# Antibody Fv replacements against a tyrosine phosphatase domain protein from Ammoniphilus

The target, an Ammoniphilus tyrosine specific protein phosphatases domain-containing protein: MDRVKYNTLIPARIYIGSENDAQDMVDIAQCDVIIDLREEATRPSFSSENSRWIHIPLKDHITGQEALVREAIRTVTELYHQDKKIGIHCASGVCRTATIAIGVLIELKICKKMKEALEFVEMSRKQTALHPSLKKTLQNLYK

The starting Fv, numbered sequentially along each chain: VH: QVQLQQSGTELVMPGASVKMSCKASGYTSKYDYVHWVKQRPGQGLEWIGSIKVDNGKTSHNEKFKGKATLTVDESSSTAYMQLSSLTSEDSAVYFCSRGGGDPGTMAYWGQGTSVTVSS VL: DIVLTQSPAILSVSPGERVSFSCRASQNIEKGLHWYQQRTNESPRLIIKYMFLLESGIPSRFSGSGSGTDFTLSINSVESEDIADYYCQQFLNYPWTFGGGTKLELK

This is the structural model for those sequences.
């Protein structure tokens, strides 16, 4: 079964997807931590005794979320340096997820600039659709 | 702008041990890994192992477990590899490398240390 | 261990030609593949990371592509300075492994 719909951001370490991919990130990718970026969420989109749910409620298509975006990026990069395997999702996995993925790639020095990081995320997940409001938020954080 | 300077050529007897160094200058990160790679004359590249600078945790190619011991001195930005119980099969150039933040990237390379095991 | 098979062992081309290097993995390695160049008597040099991302300072004539198990390094117009051995390296699972290399030479 090659029916998983999540995608690899960083091989063996970070995976990205939609809310419908969260259980597969736990069961198949074996993520230790699931970062849920849905402001609208009240509970995890997965069931597990061993995987940690971290809720960072980003609003989609809204400006002015620099502090929350910075928090999400920091949370992911700290877990990465602790050797955790991480899944990141929002509702559809195309905007809020892409926003955090871009920041993570820059903070880990895998990518130098937003353009390069966006291309990396698009190559990882073709349906990526970074909205101008969250693009502006990233621009404020990273130049 | 990381530069890696490795220690000089070693000519040694079978059964001996050798310890080589890899000193970093320029910008480095405590999240770096230092990698060690073997290359026999006219042959390809073989990963020996890696060590994470901030905690000293190692990963080894099983082939070299017991053969190669990796250490790091963060205060001097110097990594070390000791090879023990040397045989002619250990005659090779040994490279160190560092990559930013992930355990598999070898972005900066030292010039190599040549080890020749006589007889 | 994940085995990387590079082919061919030797590529002979004329200056200005396009050349492609093949690397095939024994299992899906996602995009966990790097490419290195090693000129005679020099250290290896990272040229492409994560399958496609061009390393800083590497000429734009180099590119990488692929999927899962099949990966390609390309030089769209070979120059004399490109004469070297080329290695792929996987970093999905320990131990990290290299392909056997492909030697590029000019006619």

All structures and binding changes here are predicted, not measured.

## Heavy Trp33, light Val50 and Ile91

This candidate has tryptophan in place of heavy Tyr33, valine in place of light Tyr50 and isoleucine in place of light Phe91, and its predicted binding is far weaker than the starting design's. Light Tyr50 (CDR-L2) lies against target Pro11, Ile110 and Phe120, whereas valine only grazes Phe120. Light Ile91 loses Pro11, and heavy position 33 stays marginal. The smaller side chains probably underfill a hydrophobic patch.

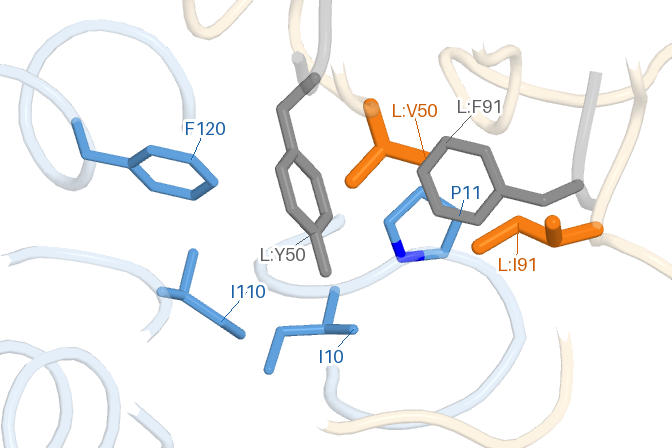
Light Tyr50 to valine and Phe91 to isoleucine (old gray, new orange), with target Ile10, Pro11, Ile110 and Phe120 (blue). Here and below, any dashes link polar atoms that lie close in one sampled model; the text follows the consensus of the predictions, so the two can differ.

## Heavy Glu103, light Ser50 and Val54

With glutamate in place of heavy Pro103, serine in place of light Tyr50 and valine in place of light Leu54, predicted affinity falls sharply. No reliable pose emerges, so the new contacts are unknown. Of the old residues only light Tyr50 makes substantial contact, so its loss is the likeliest cause.

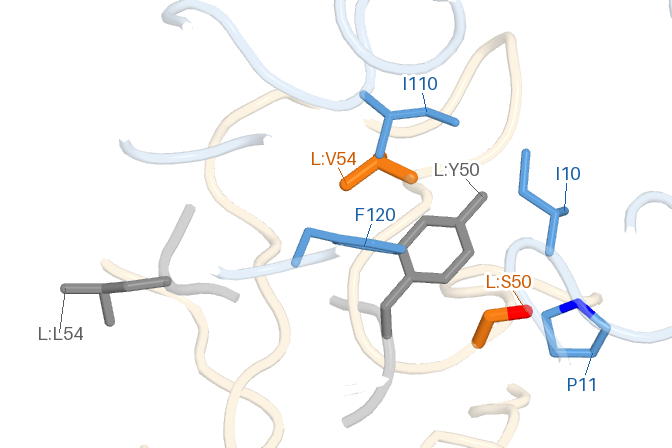
Light Tyr50 to serine and Leu54 to valine, with target Pro11, Ile110 and Phe120.

## Heavy Ser31, light Tyr52 and Asp92

Serine in place of heavy Tyr31, tyrosine in place of light Phe52 and aspartate in place of light Leu92 together seem to hurt predicted binding. Heavy Ser31 gains a hydrogen bond to target His81, and light Tyr52 one to the target's Phe120 backbone, but light Asp92 gives up leucine's packing on target Pro11 and Ala12. Extra hydrogen bonds need not repay the cost of shedding water.

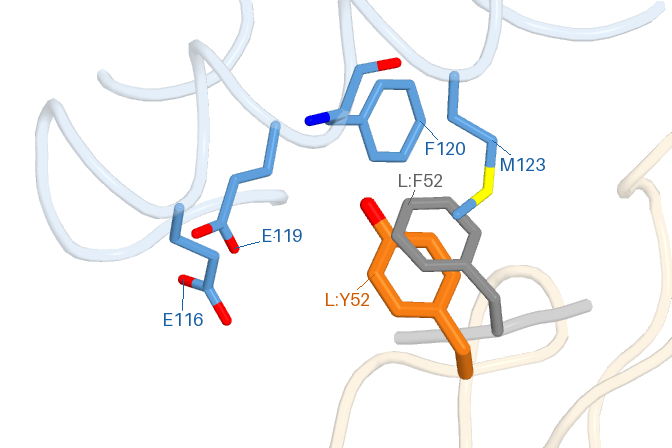
Light Phe52 to tyrosine, with target Phe120 and Met123.

## Heavy Leu101, light Met31

The candidate with leucine in place of heavy Gly101 and methionine in place of light Lys31 is predicted to be the stronger binder, and becomes the working design. Glycine in CDR-H3 hardly reaches the target; leucine packs against target Leu108 while its backbone bonds to Tyr80. Light Met31 trades lysine's hydrogen bonds to target Thr8, Leu9 and Ser124 for packing across Phe120, Met123 and Ser124. Added nonpolar contact plausibly explains the gain.

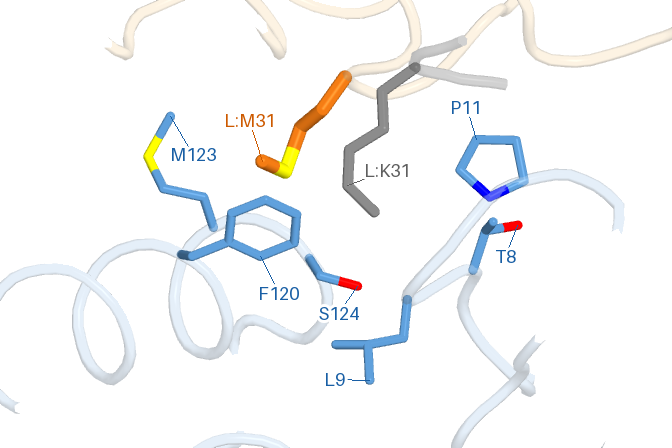
Light Lys31 to methionine, with target Thr8, Leu9, Phe120, Met123 and Ser124.

## Heavy Leu104, light Asp30

With leucine in place of heavy Gly104 and aspartate in place of light Glu30, the modelled complex forms less readily. Heavy Leu104 only skims the target. Light Asp30 still bonds to target Thr8 but no longer to its backbone, and heavy Leu101 loses its bond to target Tyr80. Either loss could contribute.

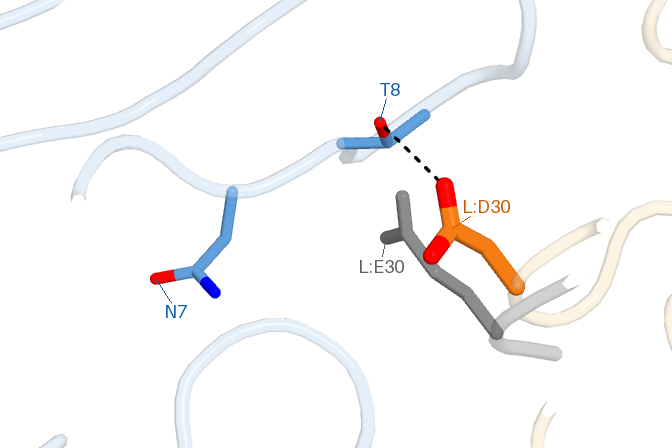
Light Glu30 to aspartate, with target Asn7 and Thr8.

## Heavy Phe31, Leu102 and Phe103

If we put phenylalanine in place of heavy Tyr31 and Pro103, and leucine in place of heavy Asp102, we can expect much looser binding. Heavy Phe31 keeps target His81, heavy Leu102 gains Ile110, and heavy Phe103 adds Ala12 and Tyr80 to proline's Arg13 contact. Yet heavy Leu101 leaves target Leu108, suggesting that the added bulk reshapes CDR-H3 unfavorably.

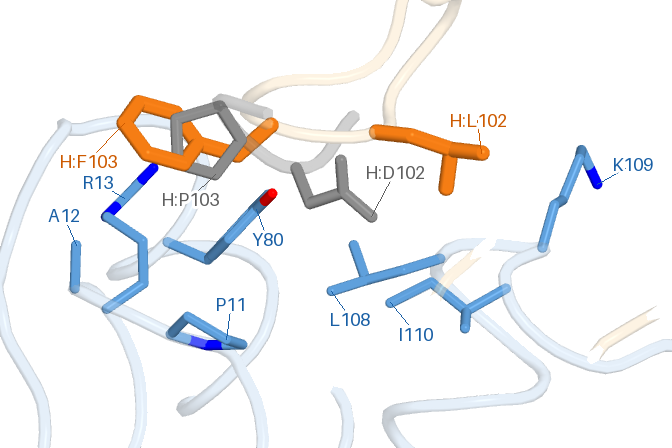
Heavy Pro103 to phenylalanine and Asp102 to leucine, with target Ala12, Arg13, Tyr80 and Ile110.

## Heavy Ser104, light Lys31

Here we have serine in place of heavy Gly104 and lysine in place of light Met31, and computed binding is on par with the working design, which stays. Heavy Ser104 makes no lasting contact, and light Lys31 recovers its original hydrogen bonds. Either lysine or methionine seems to serve, hinting that heavy Leu101 supplies the earlier gain.

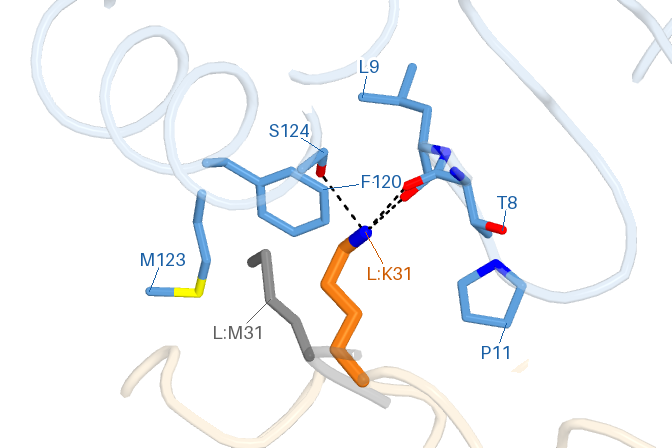
Light Met31 to lysine, with target Thr8, Leu9, Phe120, Met123 and Ser124.

## Heavy Asn31, light Arg30 and Arg49

With asparagine in place of heavy Tyr31 and arginine in place of light Glu30 and Lys49, predicted affinity drops. Heavy Asn31 still meets target His81, and framework light Arg49 keeps the bond to the target's Ile110 backbone. Light Arg30 reverses a charge and loses the bonds to target Thr8, the most visible difference.

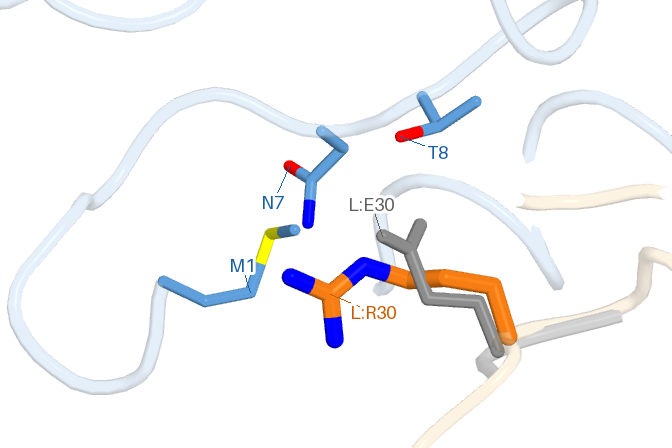
Light Glu30 to arginine, with target Met1 and Thr8.

## Heavy Phe31, light Ser30 and Asn56

Phenylalanine in place of heavy Tyr31, serine in place of light Glu30 and asparagine in place of light Ser56 seem not to matter overall for predicted binding, so none is kept. Heavy Phe31 retains target His81, and light Asn56 rests against target Lys112 instead of bonding to it. Light Ser30 loses target Thr8 entirely, so those bonds look dispensable and may not explain the previous drop.

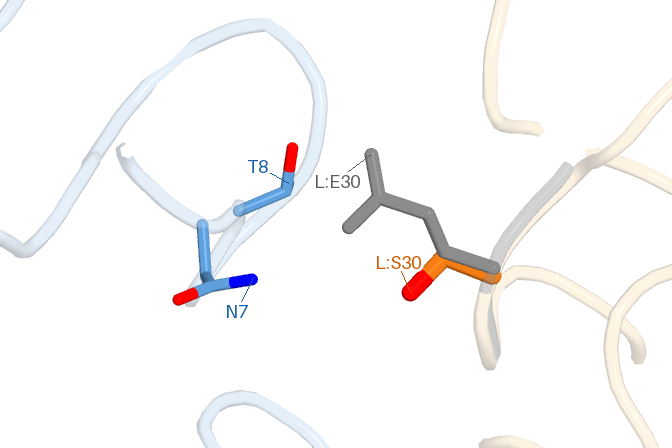
Light Glu30 to serine, with target Asn7 and Thr8.

## Heavy Arg57, light Tyr31 and Val50

Versus the working design, the candidate with arginine in place of heavy Lys57, tyrosine in place of light Met31 and valine in place of light Tyr50 is predicted to be a much weaker binder. Heavy position 57 stays peripheral. Light Tyr31 bonds to the target's Thr8 and Leu9 backbone but leaves Phe120, while light Val50 loses Ile110. Removing light Tyr50 is again the main suspect.

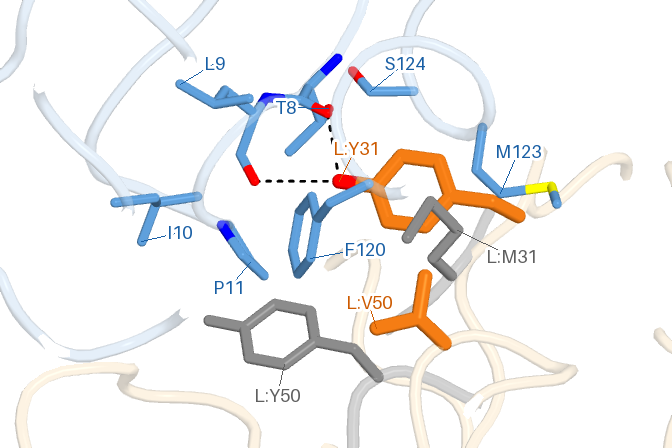
Light Met31 to tyrosine and Tyr50 to valine, with target Thr8, Leu9, Phe120 and Met123.

## Heavy His31, light Gly52 and Leu91

With histidine in place of heavy Tyr31, glycine in place of light Phe52 and leucine in place of light Phe91, the modelled complex forms far less readily. Heavy His31 keeps target His81. Light Gly52 forfeits the ring's packing on target Glu119, Phe120 and Met123, and light Leu91 only brushes Pro11. Losing two aromatic rings probably strips away buried surface.

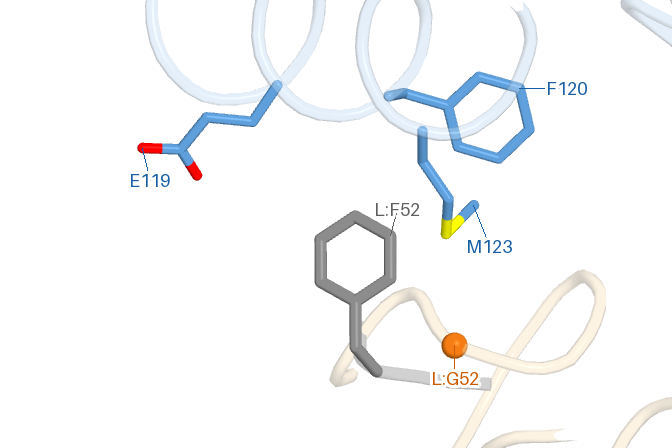
Light Phe52 to glycine, with target Glu119, Phe120 and Met123.

## Heavy Arg56, Thr99 and Gly103

If we introduce arginine in place of heavy Gly56, threonine in place of heavy Gly99 and glycine in place of heavy Pro103, we can expect tighter binding, and this becomes the working design. None of the new residues holds a target contact, and proline's packing on target Arg13 disappears. Heavy Leu101 gains target Lys109, and the backbone bond to target Tyr80 passes to heavy Asp102. A change in loop shape is plausible, but the contacts don't explain the gain.

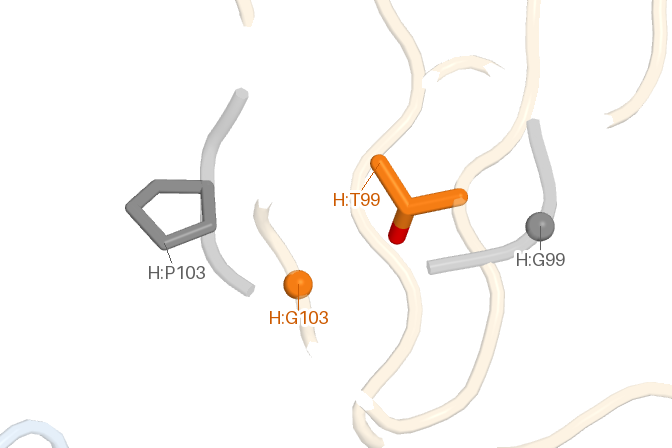
Heavy Pro103 to glycine and Gly99 to threonine, with the old binder overlaid on the new pose and no target residue near enough to draw.

## Heavy Leu104, light Asp30 and Asp92

This candidate has leucine in place of heavy Gly104 and aspartate in place of light Glu30 and Leu92, and its predicted binding is stronger, making it the working design. Heavy Leu104 grazes the target, light Asp30 keeps a bond to target Thr8, and light Asp92 loosens contact with Pro11 and Ala12. Elsewhere, heavy Asn55 bonds to target Asp83 and light Lys49 to the Lys109 backbone. All three replacements appear in earlier, less favorable candidates, so their effect seems to depend on context, perhaps the altered CDR-H3.

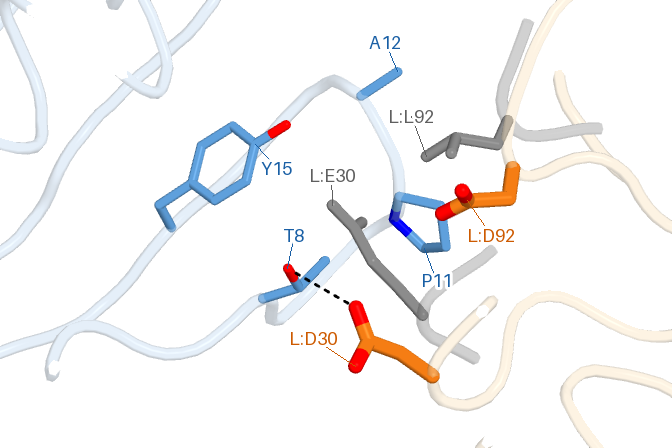
Light Glu30 and Leu92 to aspartate, with target Thr8, Pro11, Ala12 and Tyr15.

## Light Phe53 and Tyr91

With phenylalanine in place of light Leu53 and tyrosine in place of light Phe91, predicted affinity falls steeply. Light Phe53 keeps target Glu116 and Phe120 but exchanges Ile110 for Cys111, while light Tyr91 still meets Pro11. Light Met31 and Met51 lose contacts on the target's Phe120 helix, so the larger side chains may crowd a snug fit.

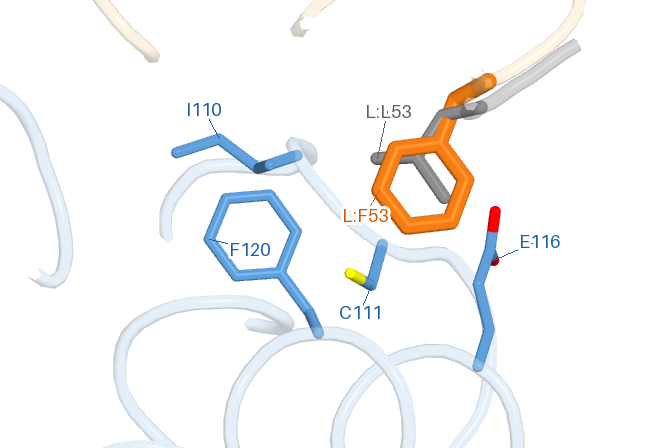
Light Leu53 to phenylalanine, with target Ile110, Cys111, Glu116 and Phe120.

## Heavy Pro101 and Ser102, light Leu92

Proline in place of heavy Leu101, serine in place of heavy Asp102 and leucine in place of light Asp92 seem to hurt predicted binding badly. Both heavy positions keep their partners, and light Leu92 regains target Pro11. However, heavy Tyr33, Lys52 and Asn55 each lose a contact with target Asp83. Proline's rigid backbone may shift how the heavy chain sits.

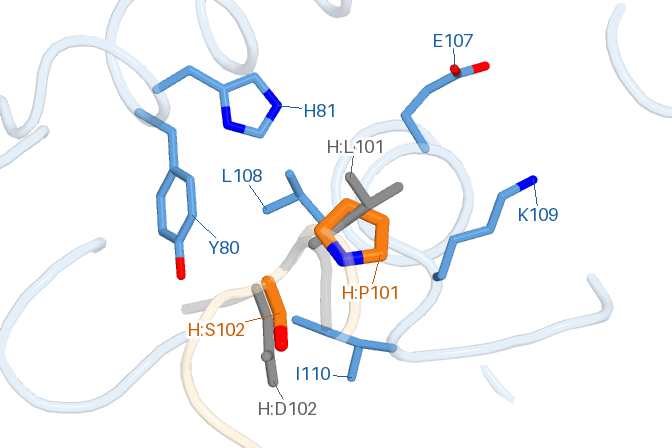
Heavy Leu101 to proline and Asp102 to serine, with target Tyr80, Leu108, Lys109 and Ile110.

## Heavy Arg31, light Pro32

The candidate with arginine in place of heavy Tyr31 and proline in place of light Gly32 is predicted to be the weaker binder. Heavy Arg31 keeps target His81, and light Pro32 packs on Pro11, which glycine only grazes. But light Asp30 loses target Thr8 and light Met31 loses Ser124, so proline may distort CDR-L1.

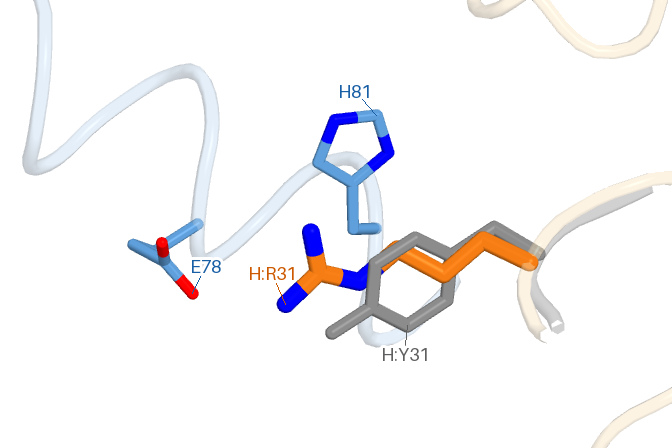
Heavy Tyr31 to arginine, with target Glu78 and His81.

## What the predictions favor

The best design carries heavy Arg56, Thr99, Leu101, Gly103 and Leu104 with light Asp30, Met31 and Asp92. It has a confident modelled interface and is predicted to bind far better than the start.

Its sequence: VH: QVQLQQSGTELVMPGASVKMSCKASGYTSKYDYVHWVKQRPGQGLEWIGSIKVDNRKTSHNEKFKGKATLTVDESSSTAYMQLSSLTSEDSAVYFCSRTGLDGLTMAYWGQGTSVTVSS VL: DIVLTQSPAILSVSPGERVSFSCRASQNIDMGLHWYQQRTNESPRLIIKYMFLLESGIPSRFSGSGSGTDFTLSINSVESEDIADYYCQQFDNYPWTFGGGTKLELK

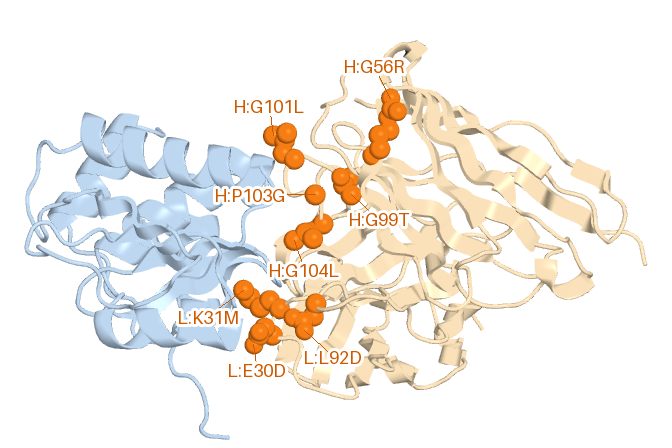
The final complex, target pale blue and binder pale orange, with side chains changed from the start as orange spheres.

Every candidate combines replacements, so preferences at single positions are inferences. The predictions favor covering target Pro11, Ile110, Phe120 and Met123 with well-fitted hydrophobic side chains: aromatic light Tyr50, Phe52 and Phe91, with leucine at light 53. Light 31 accepts methionine or lysine.

On the heavy side, they favor Leu101 against target Leu108 and Lys109, and polar Tyr33, Lys52 and Asn55 around target Asp83, with the lysine forming a salt bridge. Heavy 31 suits an aromatic ring against target His81, while light 30's bond to target Thr8 looks optional.

Avoid shrinking the light-chain aromatics, enlarging light 53 and 91 together, adding bulk at both heavy 102 and 103, or placing proline at heavy 101 or light 32.